The target is ribonuclease VapC from Actinomyces, possibly a single domain of the protein. The site combines an acidic stretch and its adjoining strand with nonpolar side chains from nearby helices and loops. The binder is a nanobody, numbered sequentially along its chain, as is the target.

Target sequence: MIYYVDTSFLLLALLDQEGRAEAERVLQEGADEEALVSSALLEVELKQVASRAGLPGPAIDNALAEVELFSVDMVLREAGIVPGPIKTLDAVHVATAMALDSPLAPVAVLTHDRQMAACVRRCGLEVVDVAGNH

Starting nanobody: QVQLQESGGGLVQAGGSLRLSCAASRSILNLSIVNWYRQPPGMQRELVATITVFGGTNYADSVKGRFTISRDRARNTVYLQMNSLKPEDTGVYYCNAIREFGSSGPPRSYWGQGTQVTVSS

Computed backbone of the complex, before any changes:
């Protein structure tokens, strides 16, 4: 199982939010299997949110050190046709997750965003969330 | 830790073919840029072929048209098909996987132990 993580799910672990402990467990399982992945967009998004939230740079670097990041350029066309409704940057995440998915190495998307989760399910991928899965 | 294992090496006559395989214990190869290197006797290790995660390929000029790198995502395996082999292709062939993480350090690189390819005249 490959675990594709978005910013919303990572922030559960990085901020003192409800579901932190469960999110940390899921992220650690993915990291221990060396199967925790995302788009290169994750680093940009996480740093932008962290700047607004006052998260220290070392915490961001430590979180990203366990996440393999994939380039955007190979999925830009596919992102444009991801079935909506979906925010533009989330469509890049969905397209990247779909490009990594395979029968013997299926992708589960780790997200706490309801719109993203609905889009991922429409695309036939598994969604993993914490408390209040939708 | 992740272990890469090459197989399919051996002795072959010039003009013959071999197929090398690179496998890992986990899904890491499906997530990796994979390189094949070779080290001829008494020479430096040289890059032979590259396959990206999404299937882009590149070849050294000396093997272009004769060697084909491919990925079987279902088997989590990368292959090097070597056709029209020449004595100059003799060497130890290494599988190398590269994974790129956040900006906190260099890419992580993983190597197999190598497989011997010997091409006789």
């Amino acid at each position: 199982m490959i675990y594709y993580v978005d910013t919303s799910f990572l922030l559960l672990a990085l901020l003192d939010q409800e579901g932190r402990a469960e999110a940390e467990r899921v992220l650690q399982e993915g990291a221990d299997e060396e199967a925790l992945v995302s788009s290169a967009l994750l680093e940009v998004e996480l740093k932008q949110v962290a700047s607004r939230a006052g998260l220290p740079g070392p915490a961001i670097d430590n979180a990203l050190a366990e996440v393999e990041l994939f380039s955007v350029d190979m999925v830009l066309r596919e992102a444009g046709i991801v079935p909506g409704p979906i925010k533009t940057l989330d469509a890049v995440h969905v397209a990247t997750a779909m490009a990594l998915d395979s029968p013997l190495a299926p992708v589960a998307v780790l997200t706490h965003d309801r719109q993203m989760a609905a889009c991922v399910r429409r695309c036939g991928l598994e969604v993993v969330d914490v408390a209040g899965n939708h | 830790q992740v272990q890469l294992q090459e197989s399919g090496g051996g002795l072959v006559q010039a003009g013959g073919s071999l197929r090398l395989s690179c496998a890992a214990s986990r899904s890491i190869l499906n997530l990796s840029i994979v390189n094949w290197y070779r080290q001829p006797p008494g020479m430096q290790r040289e890059l032979v072929a590259t396959i990206t995660v999404f299937g882009g390929t590149n070849y050294a000029d000396s093997v272009k048209g004769r060697f084909t790198i491919s990925r079987d995502r279902a088997r989590n395996t990368v292959y090097l098909q070597m056709n029209s082999l020449k004595p100059e292709d003799t060497g130890v062939y290494y599988c190398n996987a590269i994974r790129e993480f956040g900006s906190s350090g260099p890419p992580r690189s993983y190597w197999g132990q190598g497989t011997q390819v010997t091409v006789s005249s």

All structures and outcomes here are computed predictions, and no binding was measured. Each trial edits the parent, the best design so far, and edits are kept only when they improve on it. Edited residues always belong to the binder.

## Trial 1

R108V replaces a CDR3 arginine that hydrogen-bonds to the backbone of target A65. In this variant, predicted recognition of the target is far poorer, and no reliable pose emerges. Valine is short and has no side-chain donor, so it probably cannot replace that bond.

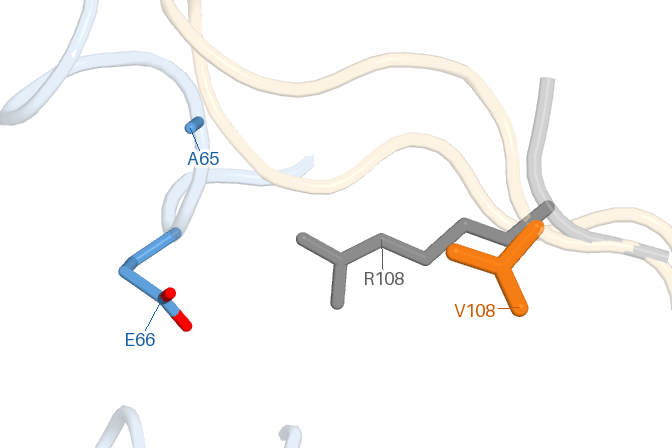
R108V laid onto the parent's pose near target A65 and E66, with the old side chain gray, the new one orange and target residues blue. Each close-up shows one of several predicted models, with close polar atoms joined by dashes; the text goes by what most predictions agree on, which may be fewer bonds.

## Trial 2

In I28N/S32P/E100Q, CDR1 residue I28 grazes target E34, S32 has no steady contact, and E100 in CDR3 pairs backbones with target L69. Given these edits, the binder is predicted to bind better, and the variant becomes the parent.

N28 hydrogen-bonds to target E33 and the M1 backbone, P32 brushes target E68 and F70, and Q100 keeps the backbone pairing. Binder R26 and N30 also gain contacts, with target E33 and F70 respectively. New polar bonds and one less negative charge near an acidic surface may both help, but no edit is isolated.

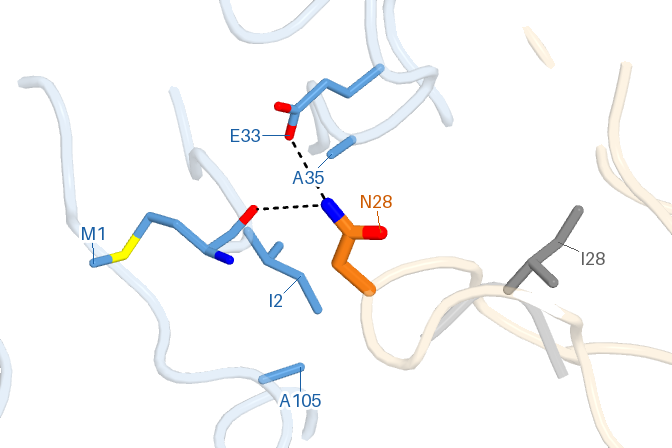
I28N near target M1, E33 and A35, with the old binder laid onto the new pose.

## Trial 3

Q100Y/R108Y changes the residue paired with target L69 and the arginine that now forms salt bridges with target E34 and E66 while bonding to the A65 backbone. So edited, the binder is expected to bind far less strongly. No dependable complex forms; losing the positive charge is a plausible cause, though Y100 may contribute.

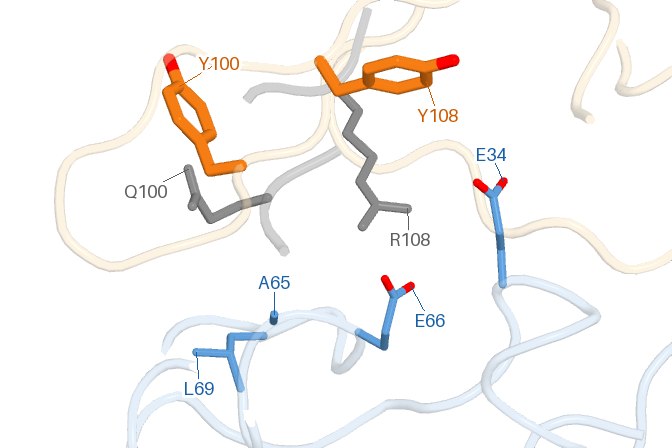
Q100Y/R108Y laid onto the parent's pose near target E34, A65, E66 and L69.

## Trial 4

R26S/N28R/R99Y alters two CDR1 residues bonded to target E33, one also to M1, and a CDR3 arginine that forms salt bridges with target E34 and E68. The predicted effect on binding is strongly unfavorable, with no settled pose. Tyrosine cannot form those salt bridges, but the CDR1 edits could share the blame.

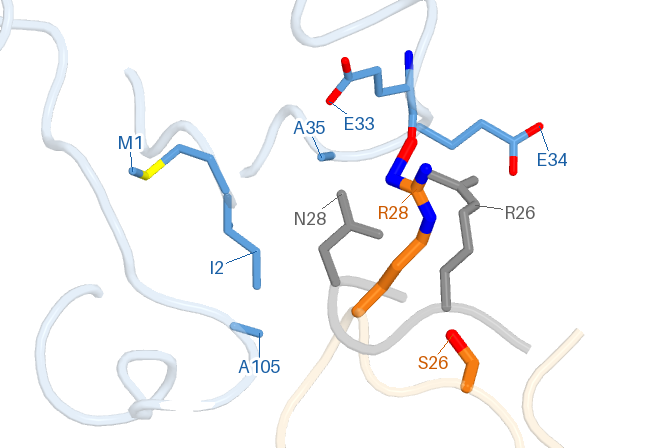
N28R and R26S near target M1, E33 and E34.

## Trial 5

F101L replaces a CDR3 ring lying against target E66, V67 and E68. Modelled recognition of the target is much poorer, and the binder's placement becomes uncertain. Leucine is also hydrophobic, so the broad, flat shape of phenylalanine probably matters.

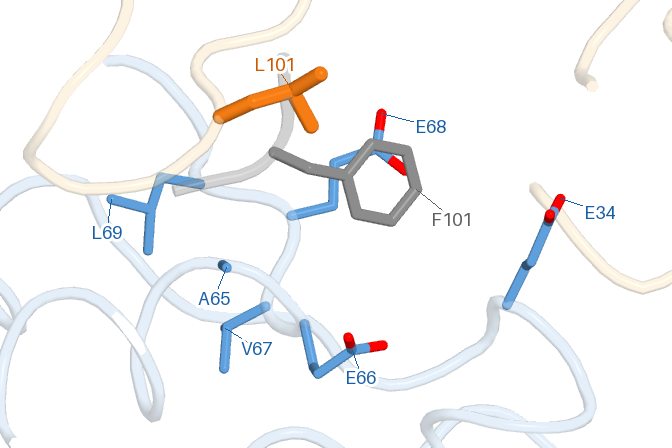
F101L beside target E66, V67 and E68.

## Trial 6

S27L/F101L combines that replacement with an edit to a CDR1 serine that touches target L104 and bonds to its backbone. With these edits the binder is expected to bind far worse, again without a credible pose. F101L alone suffices for such a loss, so little is learned about S27L.

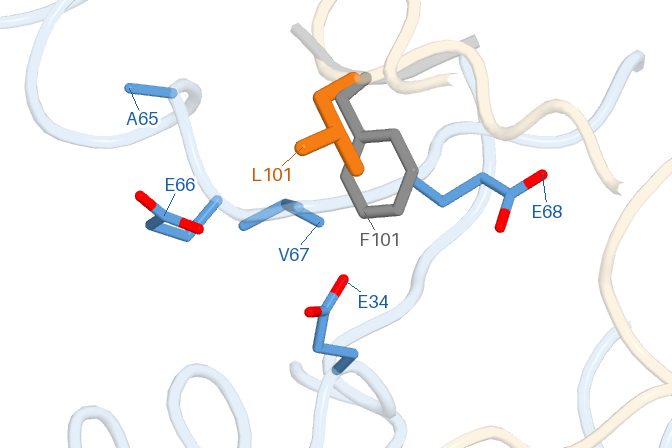
F101L beside target A65, E66, V67 and E68.

## Trial 7

In N28H/L29Y/R99K, N28 bonds to target M1 and E33, L29 skims E33 and E34, and R99 bridges to E34 and E68. This variant is predicted to bind less strongly.

H28 makes only faint contacts and Y29 no steady ones. K99 keeps the salt bridge to target E68 and the bond to the E34 backbone, but loses the E34 salt bridge. Binder R26 and N30 also release target E33 and F70. A thinner polar network probably explains the decline.

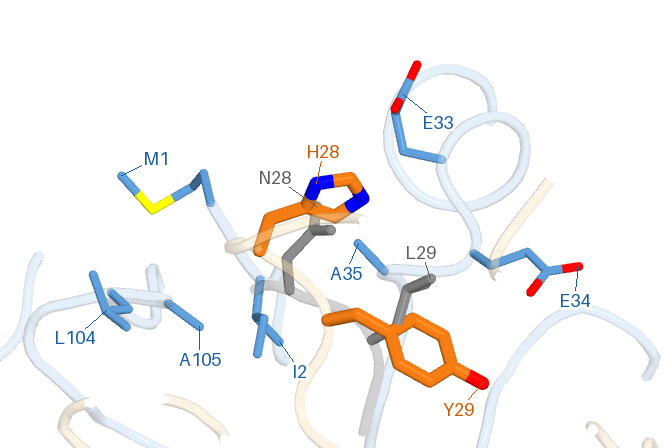
N28H/L29Y near target M1, E33, E34 and L104.

## Trial 8

N30Y/V53W enlarges N30, which bonds to target E68 and rests against F70, and CDR2 residue V53, which touches target M74. The computed effect on binding is unfavorable.

Y30 instead reaches target I2, L100 and A105 and bonds to the L100 and D101 backbones. W53 meets target L100 and bonds to the A99 backbone. These gains may not repay the lost contacts with E68, F70 and M74, though the two edits cannot be separated.

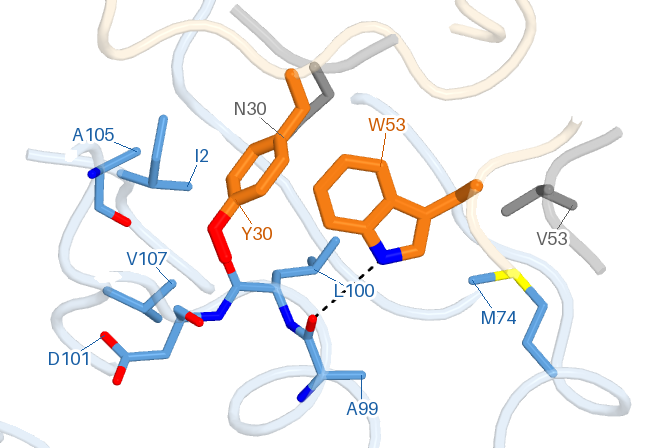
N30Y/V53W near target I2, M74, A99, L100 and D101.

## Trial 9

In P32T/G102W/R108S, P32 lightly touches target E68 and F70, G102 makes backbone bonds with L64 and V67, and R108 engages E34, A65 and E66. Predicted recognition is far poorer, with no trustworthy pose. Tryptophan may crowd the close backbone approach, and serine lacks arginine's reach and charge.

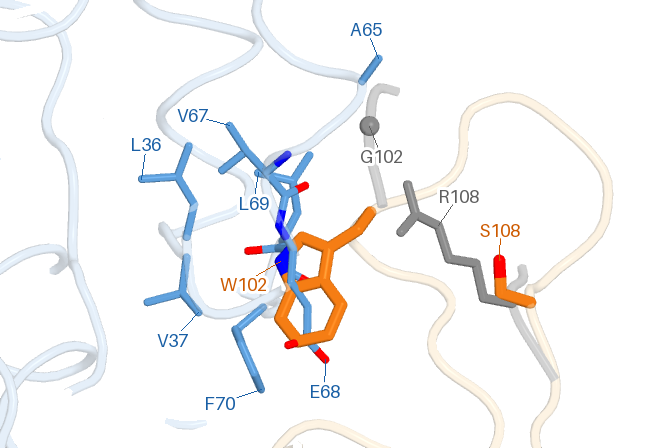
G102W and R108S laid onto the parent's pose near target A65, V67 and L69.

## Trial 10

N28I/R99K restores the starting isoleucine in place of the residue bonded to target M1 and E33, and shortens the arginine bridging to E34 and E68. The binder is predicted to bind much worse, and it finds no reliable position. Isoleucine cannot make side-chain hydrogen bonds, and lysine may span two carboxylates poorly. Each has appeared in a docked design, so the contacts do not fully explain the size of the loss.

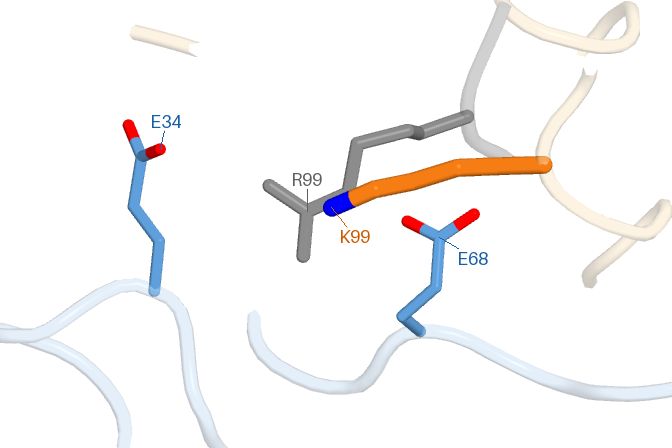
R99K beside target E34 and E68.

## Trial 11

N30T changes the CDR1 residue that bonds to target E68 and lies against F70. The edited binder is predicted to bind more strongly and becomes the parent. T30 makes the same contacts, so they do not explain the gain. Its branched side chain may steady the loop or fit the ring more snugly.

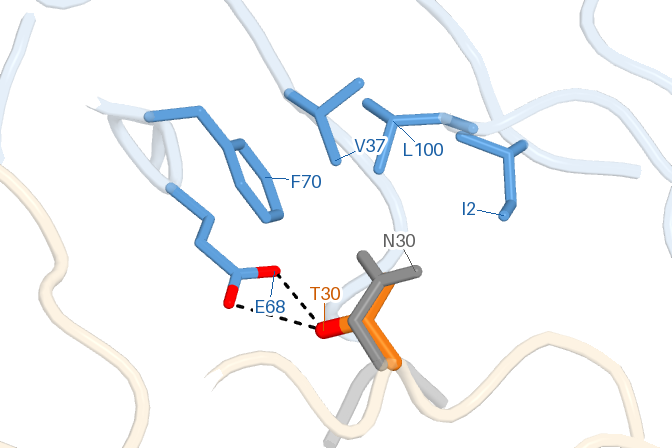
N30T near target E68 and F70.

## Trial 12

G102Y/R108H replaces the glycine paired with target L64 and V67 and the arginine engaging E34, A65 and E66. The predicted effect on binding is strongly unfavorable, and the pose is unresolved. Added bulk may obstruct the backbone pairing, while mostly neutral histidine is a poor partner for glutamates.

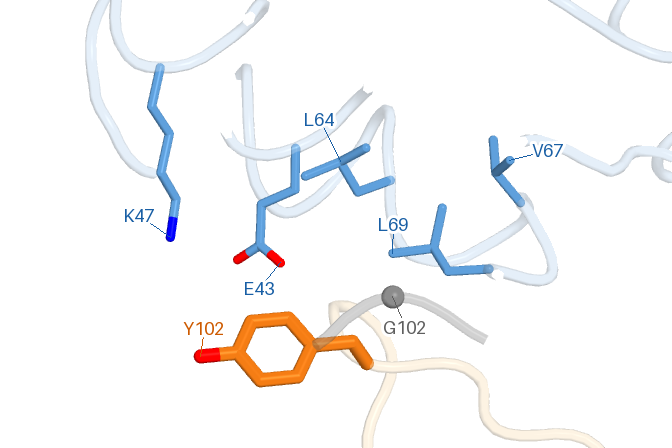
G102Y laid onto the parent's pose near target E43, K47, L64 and V67.

## Trial 13

In N28I/F101Y/G102S, N28 contacts target M1, E33 and A35, F101 covers E66 to E68, and G102 bonds to L64 and V67. Modelled recognition is far poorer, with no convincing complex. Even small additions to this CDR3 segment may fit badly, but losing the N28 bonds could also be responsible.

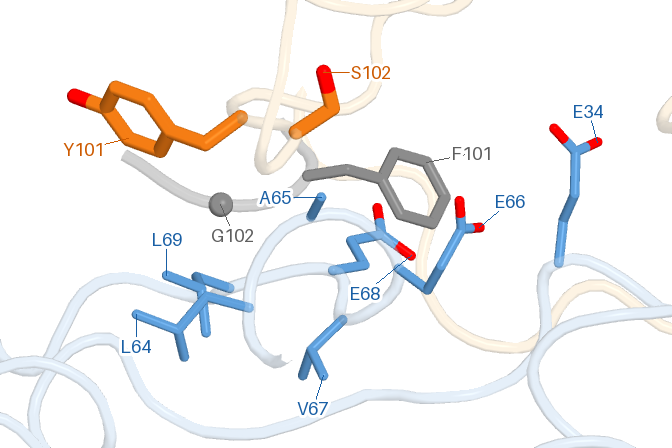
F101Y and G102S laid onto the parent's pose near target L64 and E66 to E68.

## Trial 14

Q100G removes the side chain of the residue whose backbone pairs with target L69. The binder is expected to bind far worse, and no stable placement is found. Glycine could make the same bond, so the contacts alone offer no explanation. Its flexibility may loosen a conformation that glutamate and glutamine both support.

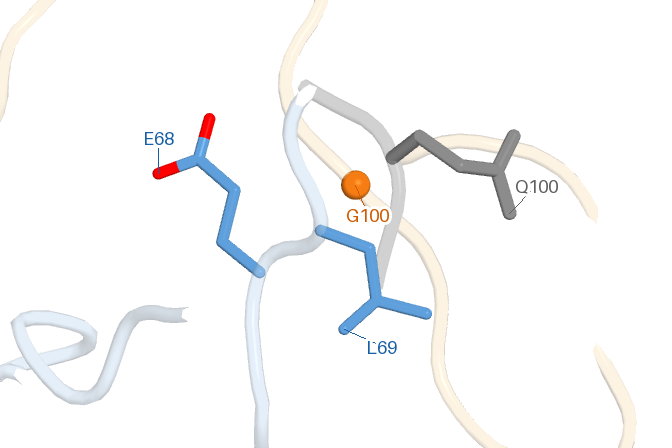
Q100G laid onto the parent's pose near target E68 and L69.

## Trial 15

In S27D/T30N/R108G, S27 bonds to the target L104 backbone, T30 contacts E68 and F70, and R108 engages E34, A65 and E66. The variant is expected to bind far less strongly and lacks a dependable pose. N30 has docked well before, so suspicion falls more on losing arginine and adding negative charge.

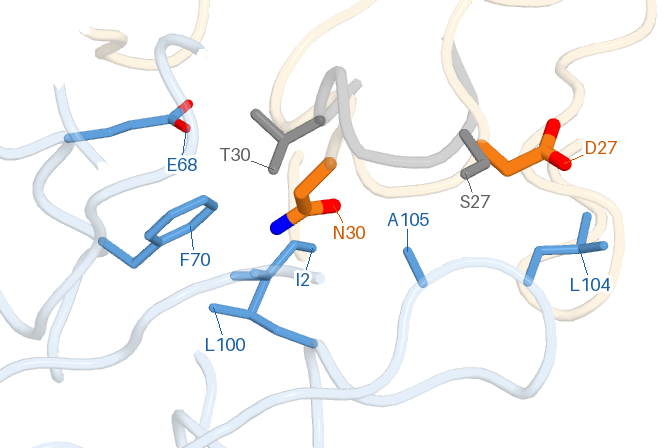
T30N and S27D laid onto the parent's pose near target E68, F70 and L104.

## Trial 16

V53Y/F54V edits CDR2, where V53 touches target F70 and M74, and F54 touches D73 and M74. The computed effect on binding is favorable, and the variant becomes the parent.

Y53 lies against target M74 and L100 and bonds to the A99 backbone, while V54 retains M74. Moving the ring by one position may cover this nonpolar patch better. W53 made a similar bond in trial 8, so that bond alone does not ensure a gain.

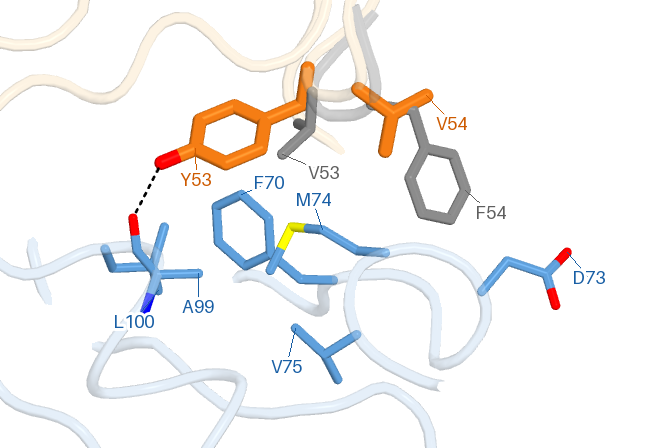
V53Y/F54V near target F70, M74, A99 and L100.

## Trial 17

F101Y/Y110W alters the ring over target E66 to E68 and a CDR3 tyrosine that touches and hydrogen-bonds to target E34. Predicted recognition is much poorer, without a well-defined pose. A hydroxyl added at 101 may fit badly, or the one lost at 110 may be needed.

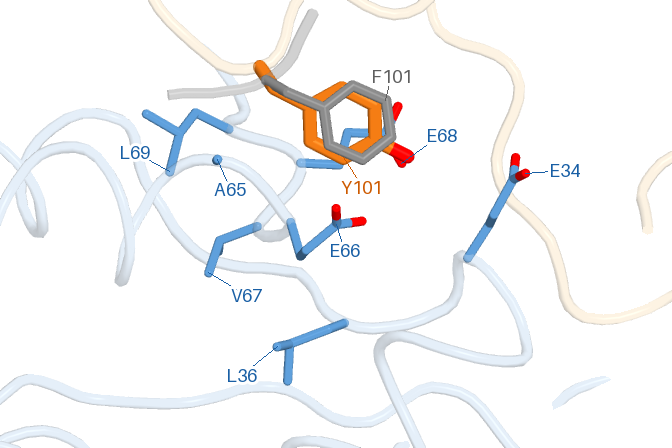
F101Y laid onto the parent's pose near target E34 and E66 to E68.

## Trial 18

In L29F/R99Q/F101M, L29 grazes target E34, R99 contacts E34 and forms a salt bridge with E68, and F101 covers E66 to E68. The binder is predicted to bind far worse, with no reliable docking. Loss of both the charge and the ring is a plausible cause.

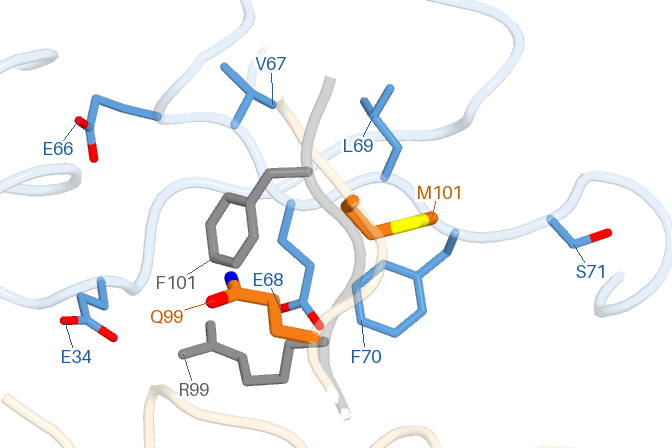
F101M and R99Q laid onto the parent's pose near target E34 and E66 to E68.

## Final design

The best design comes from trial 16 and carries I28N/N30T/S32P/V53Y/F54V/E100Q. It is predicted to bind far better than the start, with a confidently modelled interface.

Final sequence: QVQLQESGGGLVQAGGSLRLSCAASRSNLTLPIVNWYRQPPGMQRELVATITYVGGTNYADSVKGRFTISRDRARNTVYLQMNSLKPEDTGVYYCNAIRQFGSSGPPRSYWGQGTQVTVSS

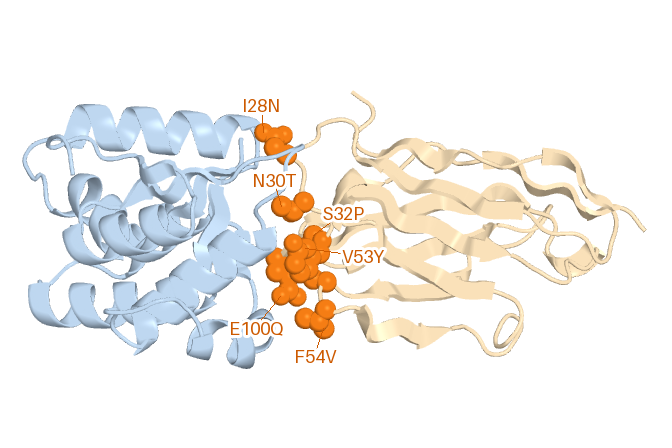
The final complex, with the target pale blue, the binder pale orange and side chains that differ from the start as orange spheres.

The predictions favor a CDR3 that pairs with the target backbone at L64, V67 and L69, using binder Q100 and G102, with F101 lying across target E66 to E68. Binder R99 and R108 supply long, positive side chains for target E68 and E66, while Y110 and S103 bond to target E34 and E43.

In CDR1 they favor compact polar residues: N28 for target M1 and E33, and T30 for target E68 and F70, with P32 alongside. In CDR2 they favor aromatic Y53 beside small V54, over target M74 and L100.

The clearest changes to avoid are R108V, F101L and Q100G, each very damaging alone in the predictions. Replacing R99 or N28, or adding a side chain at G102, is also disfavored, although that evidence comes only from combined edits.